The target is a response regulator from Desulfovibrionaceae.

Target sequence: MFLGIWLGACQVQHSVLILDDEERICETLEDYLVDMGHHVVSCGDGAAALEALRANNFTLAIVDLRLPGIDGNTFIKQASLLRPELRYIIHTGSLEYASGNVEQELVGGRIMAVLSKPVERMQDFSDILDLIGRAK

Starting nanobody, numbered sequentially along its chain: QVQLQESGGGLVQPGGSLRLSCAASGSISRISIMGWYRQAPGKQREPVAISSFGGGPKYAEPVKGRFTISRDNAQNKVYLQMNSLKPEDTAVYYCWLNDPAYLGPSWGQGTQVTVSS

Predicted starting complex, target first:
Amino acid sequence: MFLGIWLGACQVQHSVLILDDEERICETLEDYLVDMGHHVVSCGDGAAALEALRANNFTLAIVDLRLPGIDGNTFIKQASLLRPELRYIIHTGSLEYASGNVEQELVGGRIMAVLSKPVERMQDFSDILDLIGRAK
Amino acid sequence: QVQLQESGGGLVQPGGSLRLSCAASGSISRISIMGWYRQAPGKQREPVAISSFGGGPKYAEPVKGRFTISRDNAQNKVYLQMNSLKPEDTAVYYCWLNDPAYLGPSWGQGTQVTVSS
């Protein structure tokens, strides 16, 4: 009997969307989150991410703000209309791009965190997912 | 559900200072967004300051340069240092955070700040 697995009859698997045009970032986040037991879909552009939202349910989106085409702020606004329950973590190297728009989105209560690239602790992502799972 | 408790309010003369504290209990991520709102008599609740882990602090225009938000992740506390207080800063100050387990912010009970001679 695996101690860690069996201890967590309450362990919840989530579906996570990653929106980032940097393939290495997507691979790193996906590898971590899949190792933690989650399902992950990575998209390199906002249009593909919106299509993924129409086709699948997700509990969390990890979103870069500076993207070609539809930027992350525009993605979040459109995604919030499609999936009112979806929560977000902003993960970006362009904090100056985010400052005004991110504040407005925080009023809605669906942006859980803003993280600067590179992330210091990958566990911060799984900690948020665990908190979401404990509520439902 | 996260529980939030404010402290540090009180009566102070114009030009004075107060330091508000907010203690969060329950399961909280160290990267959670936390902040302060206030509500003056007869007015709507309005934002004051936001602390985000990666984005740095943000302030409402009336308090920029006078108020400073800070955070102690080890103790799950957020602080609001309020300097150069004015009568128009009189309000109930509420701590809040975006609770991952709850769709919407969680609020504290509030602490009264009164700036009067």
């Amino acid at each position: 009997m695996f101690l860690g697995i069996w201890l967590g009859a309450c362990q919840v698997q989530h579906s996570v969307l990653i929106l980032d045009d940097e393939e290495r970032i997507c691979e790193t986040l996906e590898d971590y989150l899949v190792d933690m037991g989650h399902h992950v879909v990575s998209c390199g552009d906002g249009a593909a991410a919106l299509e993924a939202l129409r086709a699948n349910n997700f509990t969390l989106a990890i979103v870069d703000l500076r993207l070609p085409g539809i930027d992350g702020n525009t993605f979040i606004k459109q995604a919030s209309l499609l999936r009112p329950e979806l929560r977000y973590i902003i993960h970006t190297g362009s904090l100056e791009y985010a400052s005004g728009n991110v504040e407005q989105e925080l009023v809605g209560g669906r942006i859980m965190a803003v993280l600067s690239k590179p992330v210091e602790r990958m566990q911060d992502f799984s900690d948020i997912l665990d908190l979401i799972g404990r509520a439902k | 559900q996260v529980q939030l408790q404010e402290s540090g309010g009180g009566l102070v003369q114009p030009g004075g200072s107060l330091r508000l504290s907010c203690a969060a209990s329950g399961s909280i991520s160290r990267i959670s967004i936390m902040g302060w709102y206030r509500q003056a008599p007869g007015k709507q609740r309005e934002p004051v300051a936001i602390s985000s882990f990666g984005g740095g602090p943000k302030y409402a225009e009336p308090v920029k340069g006078r108020f400073t938000i800070s955070r102690d992740n080890a103790q799950n506390k957020v602080y609001l240092q309020m300097n150069s207080l004015k009568p128009e800063d009189t309000a109930v100050y509420y701590c809040w955070l975006n609770d991952p387990a709850y769709l919407g912010p969680s609020w504290g009970q509030g602490t009264q700040v009164t700036v009067s001679s």

All structures and outcomes here are computed rather than measured, with each effect judged by scoring a predicted interface.

Step 1 makes Arg30His in the binder's CDR1 and Leu103Glu in CDR3, and the pair underperforms the starting design in silico. Arg30 forms a salt bridge with target Asp124, whereas histidine, shorter and mostly neutral, finds no lasting partner. Position 103 stays peripheral, so the lost bridge is the likelier cause.

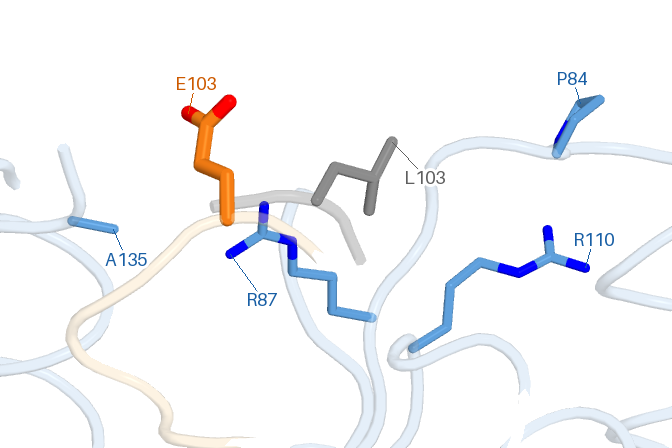
Leu103Glu near target Arg87, Arg110 and Ala135, with the old side chain gray, the new one orange and target residues blue. In every panel, a dashed line is a polar contact in that particular model; the text counts only contacts that most of the models share.

Step 2 combines Gly54Ser in CDR2 with Tyr102Arg in CDR3, and the modelled interaction gets stronger. Ser54 keeps glycine's backbone hydrogen bond to target Val114, adds one to the backbone of Ser116, and rests against Leu95 and Leu115. Arg102 makes a backbone hydrogen bond to target Arg87, which tyrosine only brushed. Either change could be responsible, and both carry forward.

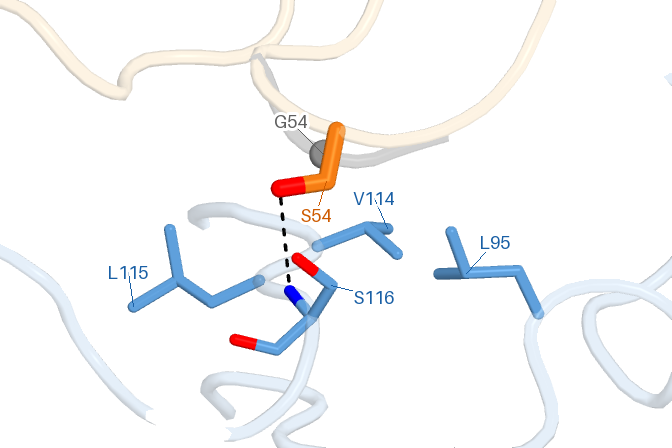
Gly54Ser beside target Leu95, Val114, Leu115 and Ser116.

Step 3 alters CDR1 with Ile28Phe, Arg30Glu and Ile33Tyr, and is predicted to be severely damaging. No reliable binding arrangement emerges, leaving only the old contacts as clues. Ile28 was marginal, but glutamate may repel target Asp124, and tyrosine may crowd the place where Ile33 met target Ile111, Met112 and Ala113.

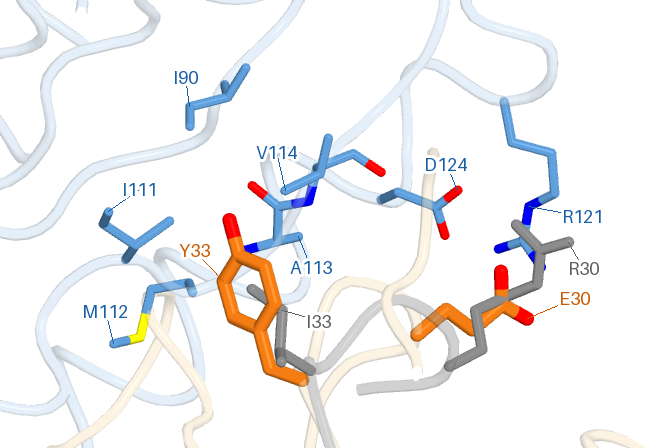
Ile33Tyr and Arg30Glu laid onto the earlier pose, near target Met112, Ala113 and Asp124.

Step 4, Arg30Ser with Tyr59Asn, is far inferior by the score, and the binder's placement becomes uncertain. Serine cannot replace the salt bridge to target Asp124. Tyr59 in CDR2 had no regular target partner, though replacing it could disturb the nanobody itself.

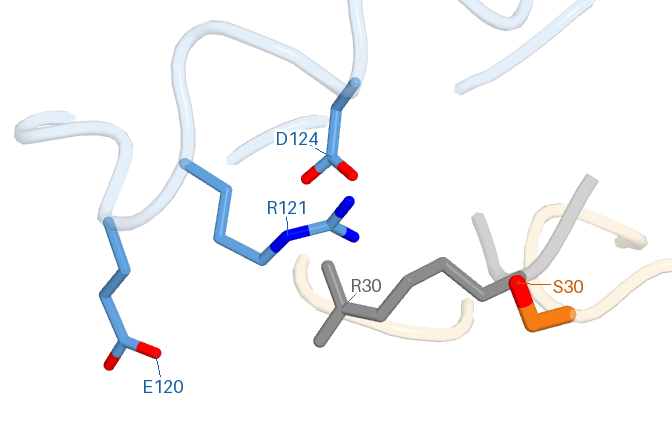
Arg30Ser near target Glu120, Arg121 and Asp124.

In step 5, Phe53His, Ser54Ala and Pro100Tyr make the modelled interaction much weaker. His53 loses phenylalanine's contact with target Leu115, and Ala54 loses the hydrogen bonds to target Val114 and Ser116. In CDR3, proline sat against target Met112, Ile128 and Leu131, while tyrosine only skims the surface. The binder shifts, plausibly because several supports go at once.

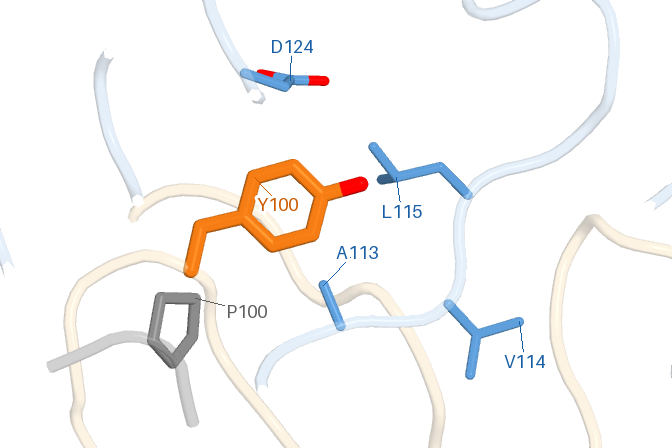
Pro100Tyr near target Leu115 and Asp124, with the old binder laid onto the new pose.

Step 6 introduces Ile31Phe and Pro105Val, which together are predicted to be advantageous. Ile31 in CDR1 reached both the target strand, at Ala113 and Leu115, and the neighbouring helix. The broader phenylalanine lies along that helix, against Asp124, Asp127, Ile128 and Leu131. The binder repositions, losing contacts from Ser27 and Ser29 but gaining a salt bridge from Arg30 to target Asp127. Position 105 remains marginal, although removing proline could reshape CDR3. Both substitutions join the best design so far.

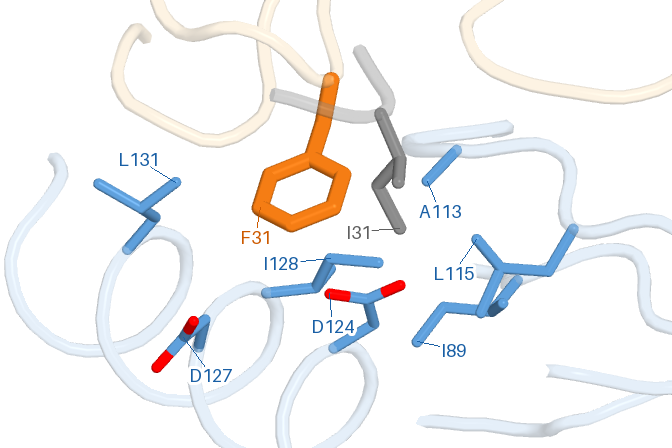
Ile31Phe beside target Asp124, Asp127, Ile128 and Leu131.

Step 7 tries Ser54Tyr with Pro100Phe and underperforms badly in silico, yielding no dependable complex. Ser54 was hydrogen bonded to the target backbone at Val114 and Ser116, and Pro100 fitted against target Met112 and Leu131. Large rings may be too bulky for one or both sites.

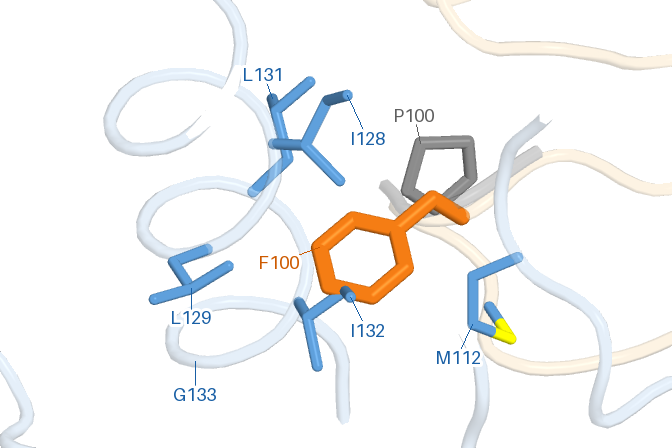
Pro100Phe laid onto the earlier pose, near target Met112, Ile128 and Leu131.

Step 8 brings Phe31Tyr, Gly55Tyr and Asp99Ser, and the modelled interaction weakens sharply. Tyr31 keeps the helix contacts and adds hydrogen bonds to target Asp124 and Asp127, but Arg30 loses its salt bridges to those same residues. The new hydroxyl may be displacing a more valuable charged partner. Tyr55 gains contacts around target Leu95 and Val114 without rescuing the design, and position 99 stays peripheral. Added contacts do not guarantee a better prediction.

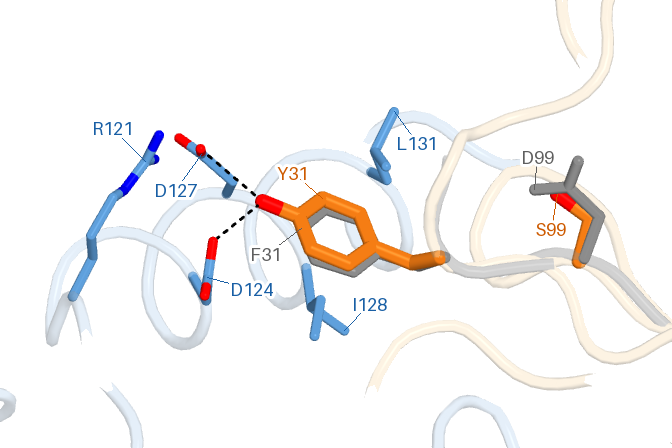
Phe31Tyr and Asp99Ser, with target Asp124, Asp127 and Leu131.

Step 9 makes Ile33Thr, Phe53Leu and Gly56Tyr, a set predicted to be highly damaging. Position 33 trades target Ala113 for Leu106, and Tyr56 hardly reaches the target. Leu53 loses the ring's contacts with target Leu115 and Asp124, while Ser54 loses its bond to target Ser116. Hydrophobicity alone may be insufficient at position 53.

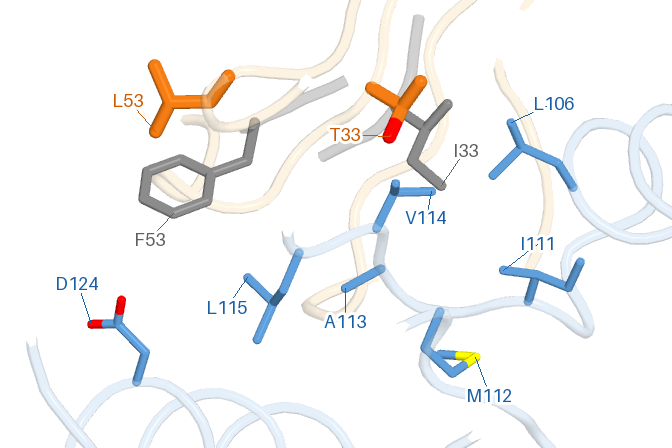
Ile33Thr and Phe53Leu near target Leu106, Ala113, Leu115 and Asp124.

Step 10 pairs Ser52Thr with Asn98Asp and is far inferior by the score, with no trustworthy placement. Ser52 in CDR2 touched target Val114, and Asn98 in CDR3 bonded to target Gln104 and the backbone of Gly109 and Ile111. Aspartate's side chain cannot donate hydrogen bonds to backbone carbonyls, which offers one explanation, though this pair cannot separate the two effects.

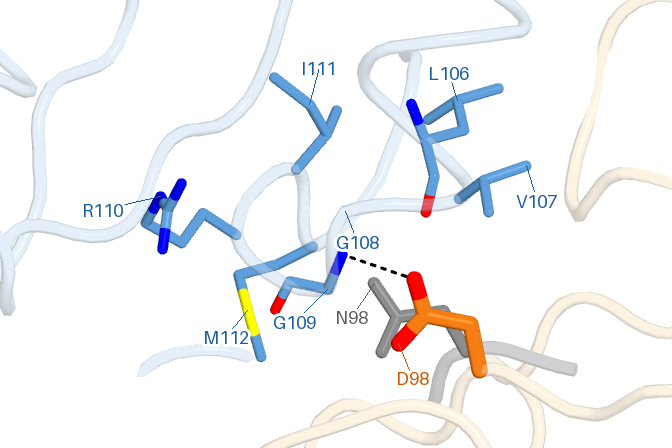
Asn98Asp beside target Gly109, Arg110 and Ile111.

With Ile33Phe and Lys58Arg in step 11, the modelled interaction gets much weaker. Phe33 extends isoleucine's contact with target Ala113 across Ile111 to Val114, while Ser52 loses its hold on Val114. Arg58 in CDR2 still touches target Tyr97 but lacks lysine's hydrogen bond to its backbone. Crowding along the strand or that missing bond could account for the decline.

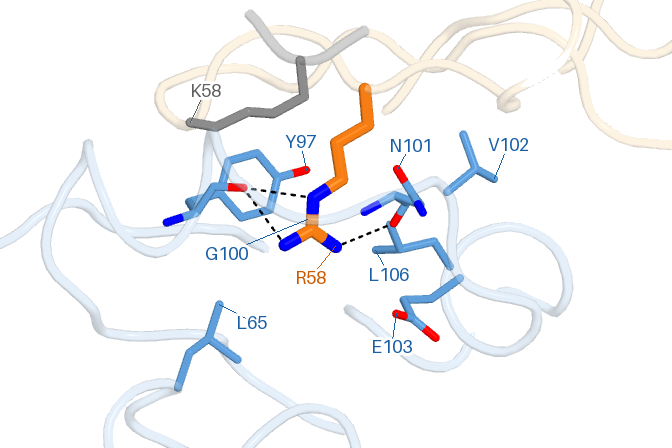
Lys58Arg near target Tyr97, Gly100 and Glu103.

Step 12 changes CDR2 through Ser52Asn, Phe53Asp and Lys58Asp, and underperforms in silico. The binder docks differently: position 52 leaves target Val114, position 53 disengages, and Asp58 pairs with target Arg87 instead of lying by Tyr97. An acid at 53 would probably be unwelcome beside target Asp124, and the new salt bridge does not make up for the losses.

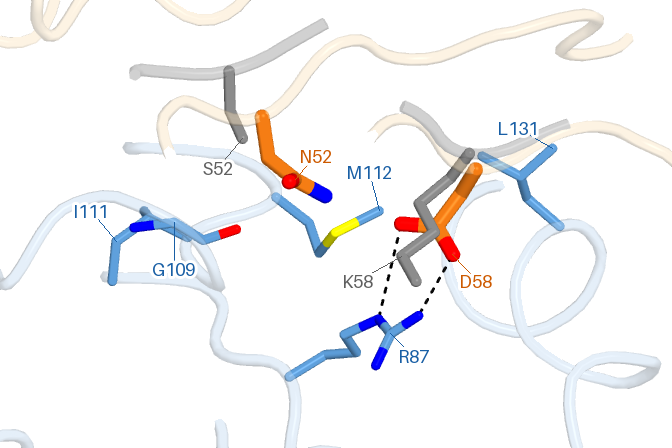
Lys58Asp and Ser52Asn near target Arg87 and Met112, with the old binder laid onto the new pose.

Step 13, Asn98Arg with Leu103Phe, is predicted to be tolerated, leaving the score about level. Arginine preserves the bonds to the target backbone at Gly109 and Ile111, consistent with a need for a donor here. Phe103 meets target Ala135 and Lys136 as leucine did, and also reaches Arg87. Without a clear gain, neither substitution is kept.

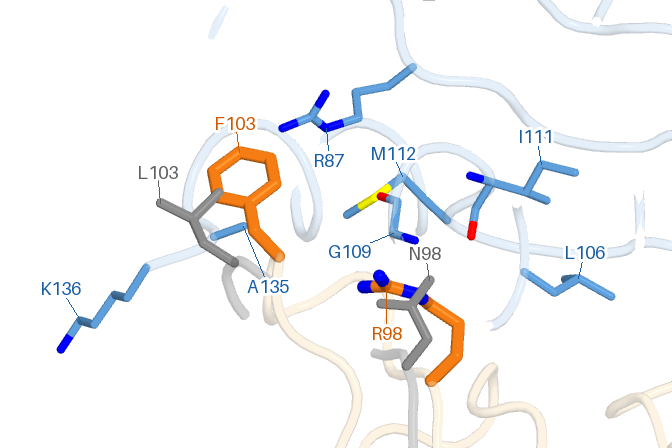
Asn98Arg and Leu103Phe near target Gly109, Ile111, Ala135 and Lys136.

Step 14 applies Arg30Trp, Ile33Leu and Gly55Thr, and falls far below the best design so far by the score. The complex is too uncertain to interpret. Tryptophan cannot form Arg30's salt bridges with target Asp124 and Asp127, a plausible cause, but altered shapes at 33, by target Ala113, and at 55, near target Ser116, may contribute.

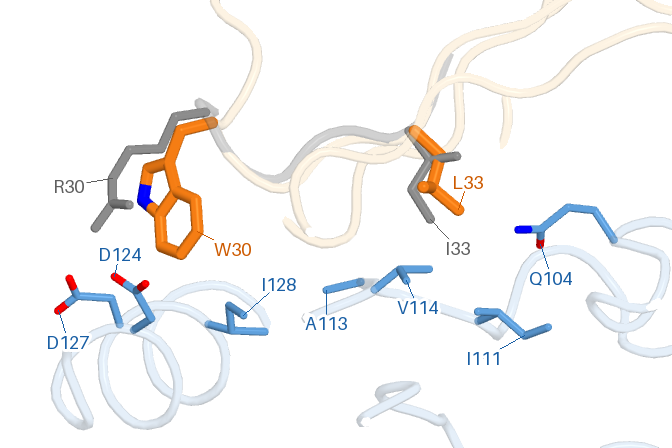
Ile33Leu and Arg30Trp laid onto the earlier pose, near target Ala113, Asp124 and Asp127.

Step 15 applies Ser52Thr, Phe53Tyr and Leu103Ile, and outperforms the best design so far in silico. Tyr53 retains the ring's contacts with target Leu115 and Asp124 and adds a hydrogen bond to that aspartate. Unlike in step 8, Arg30's salt bridges survive. Thr52 still meets target Val114, and Ile103 still meets target Ala135 and Lys136, so the new bond is the likeliest benefit, though it is not isolated. Threonine's acceptance here also points toward Asn98Asp as the problem in step 10. All three substitutions carry forward.

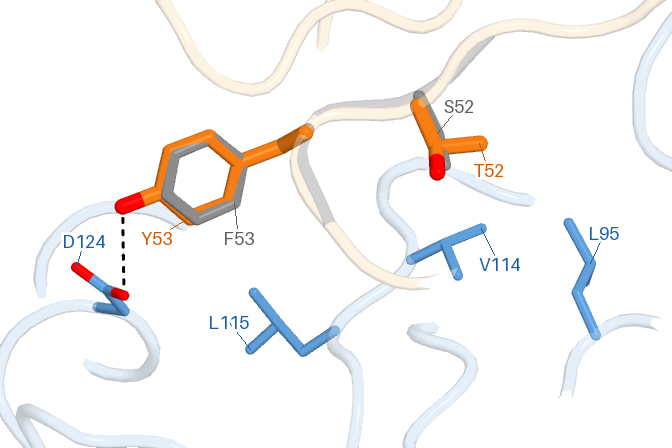
Phe53Tyr and Ser52Thr beside target Val114, Leu115 and Asp124.

Step 16 makes Tyr53Thr and Ala101Ser, and is predicted to be very damaging. Threonine loses tyrosine's contacts with target Leu115 and Asp124, including the hydrogen bond. Ser101 in CDR3 touches target Leu131 as alanine did, so the missing ring is the more probable cause.

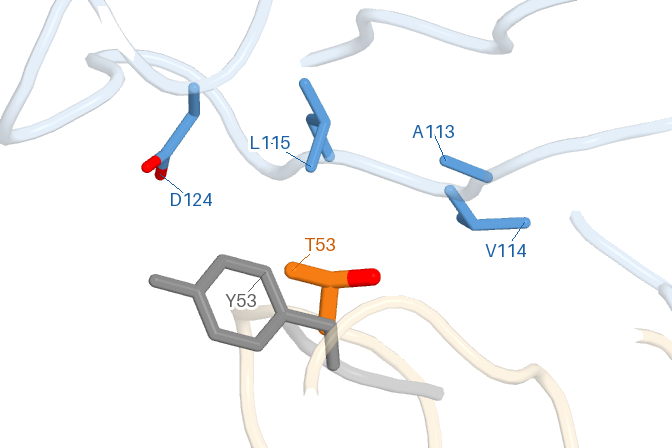
Tyr53Thr near target Val114, Leu115 and Asp124.

The overall best design comes from step 15 and is far superior to the start by the score, with a confidently predicted interface. It carries Ile31Phe, Ser52Thr, Phe53Tyr, Gly54Ser, Tyr102Arg, Leu103Ile and Pro105Val.

Final sequence: QVQLQESGGGLVQPGGSLRLSCAASGSISRFSIMGWYRQAPGKQREPVAISTYSGGPKYAEPVKGRFTISRDNAQNKVYLQMNSLKPEDTAVYYCWLNDPARIGVSWGQGTQVTVSS

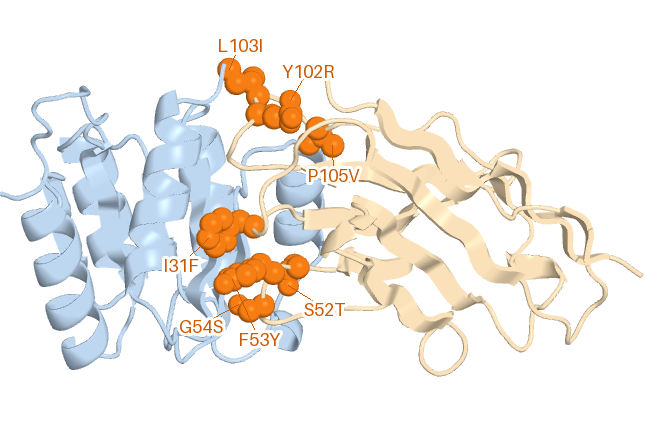
The whole final complex, with the target pale blue, the binder pale orange and side chains that differ from the start as orange spheres.

The predictions favor a binder that engages both the target's Ala113 to Ser116 strand and its helix from Asp124 to Leu131. Along the helix, they favor positively charged Arg30 facing the aspartates, a phenylalanine ring at 31 and compact Pro100. Along the strand, they favor isoleucine at binder position 33, small hydroxyl side chains at 52 and 54, and an aromatic ring at 53, tyrosine in the best design. Elsewhere on the binder, they support lysine at 58, a hydrogen bond donor at 98 and a hydrophobic residue at 103.

They disfavor removing the charge at 30 or the six-membered ring at 53, placing tyrosine at 31 or an acid at 98, and adding bulky aromatics at 33, 54 or 100. Because every step changes several residues, each of these preferences remains an inference.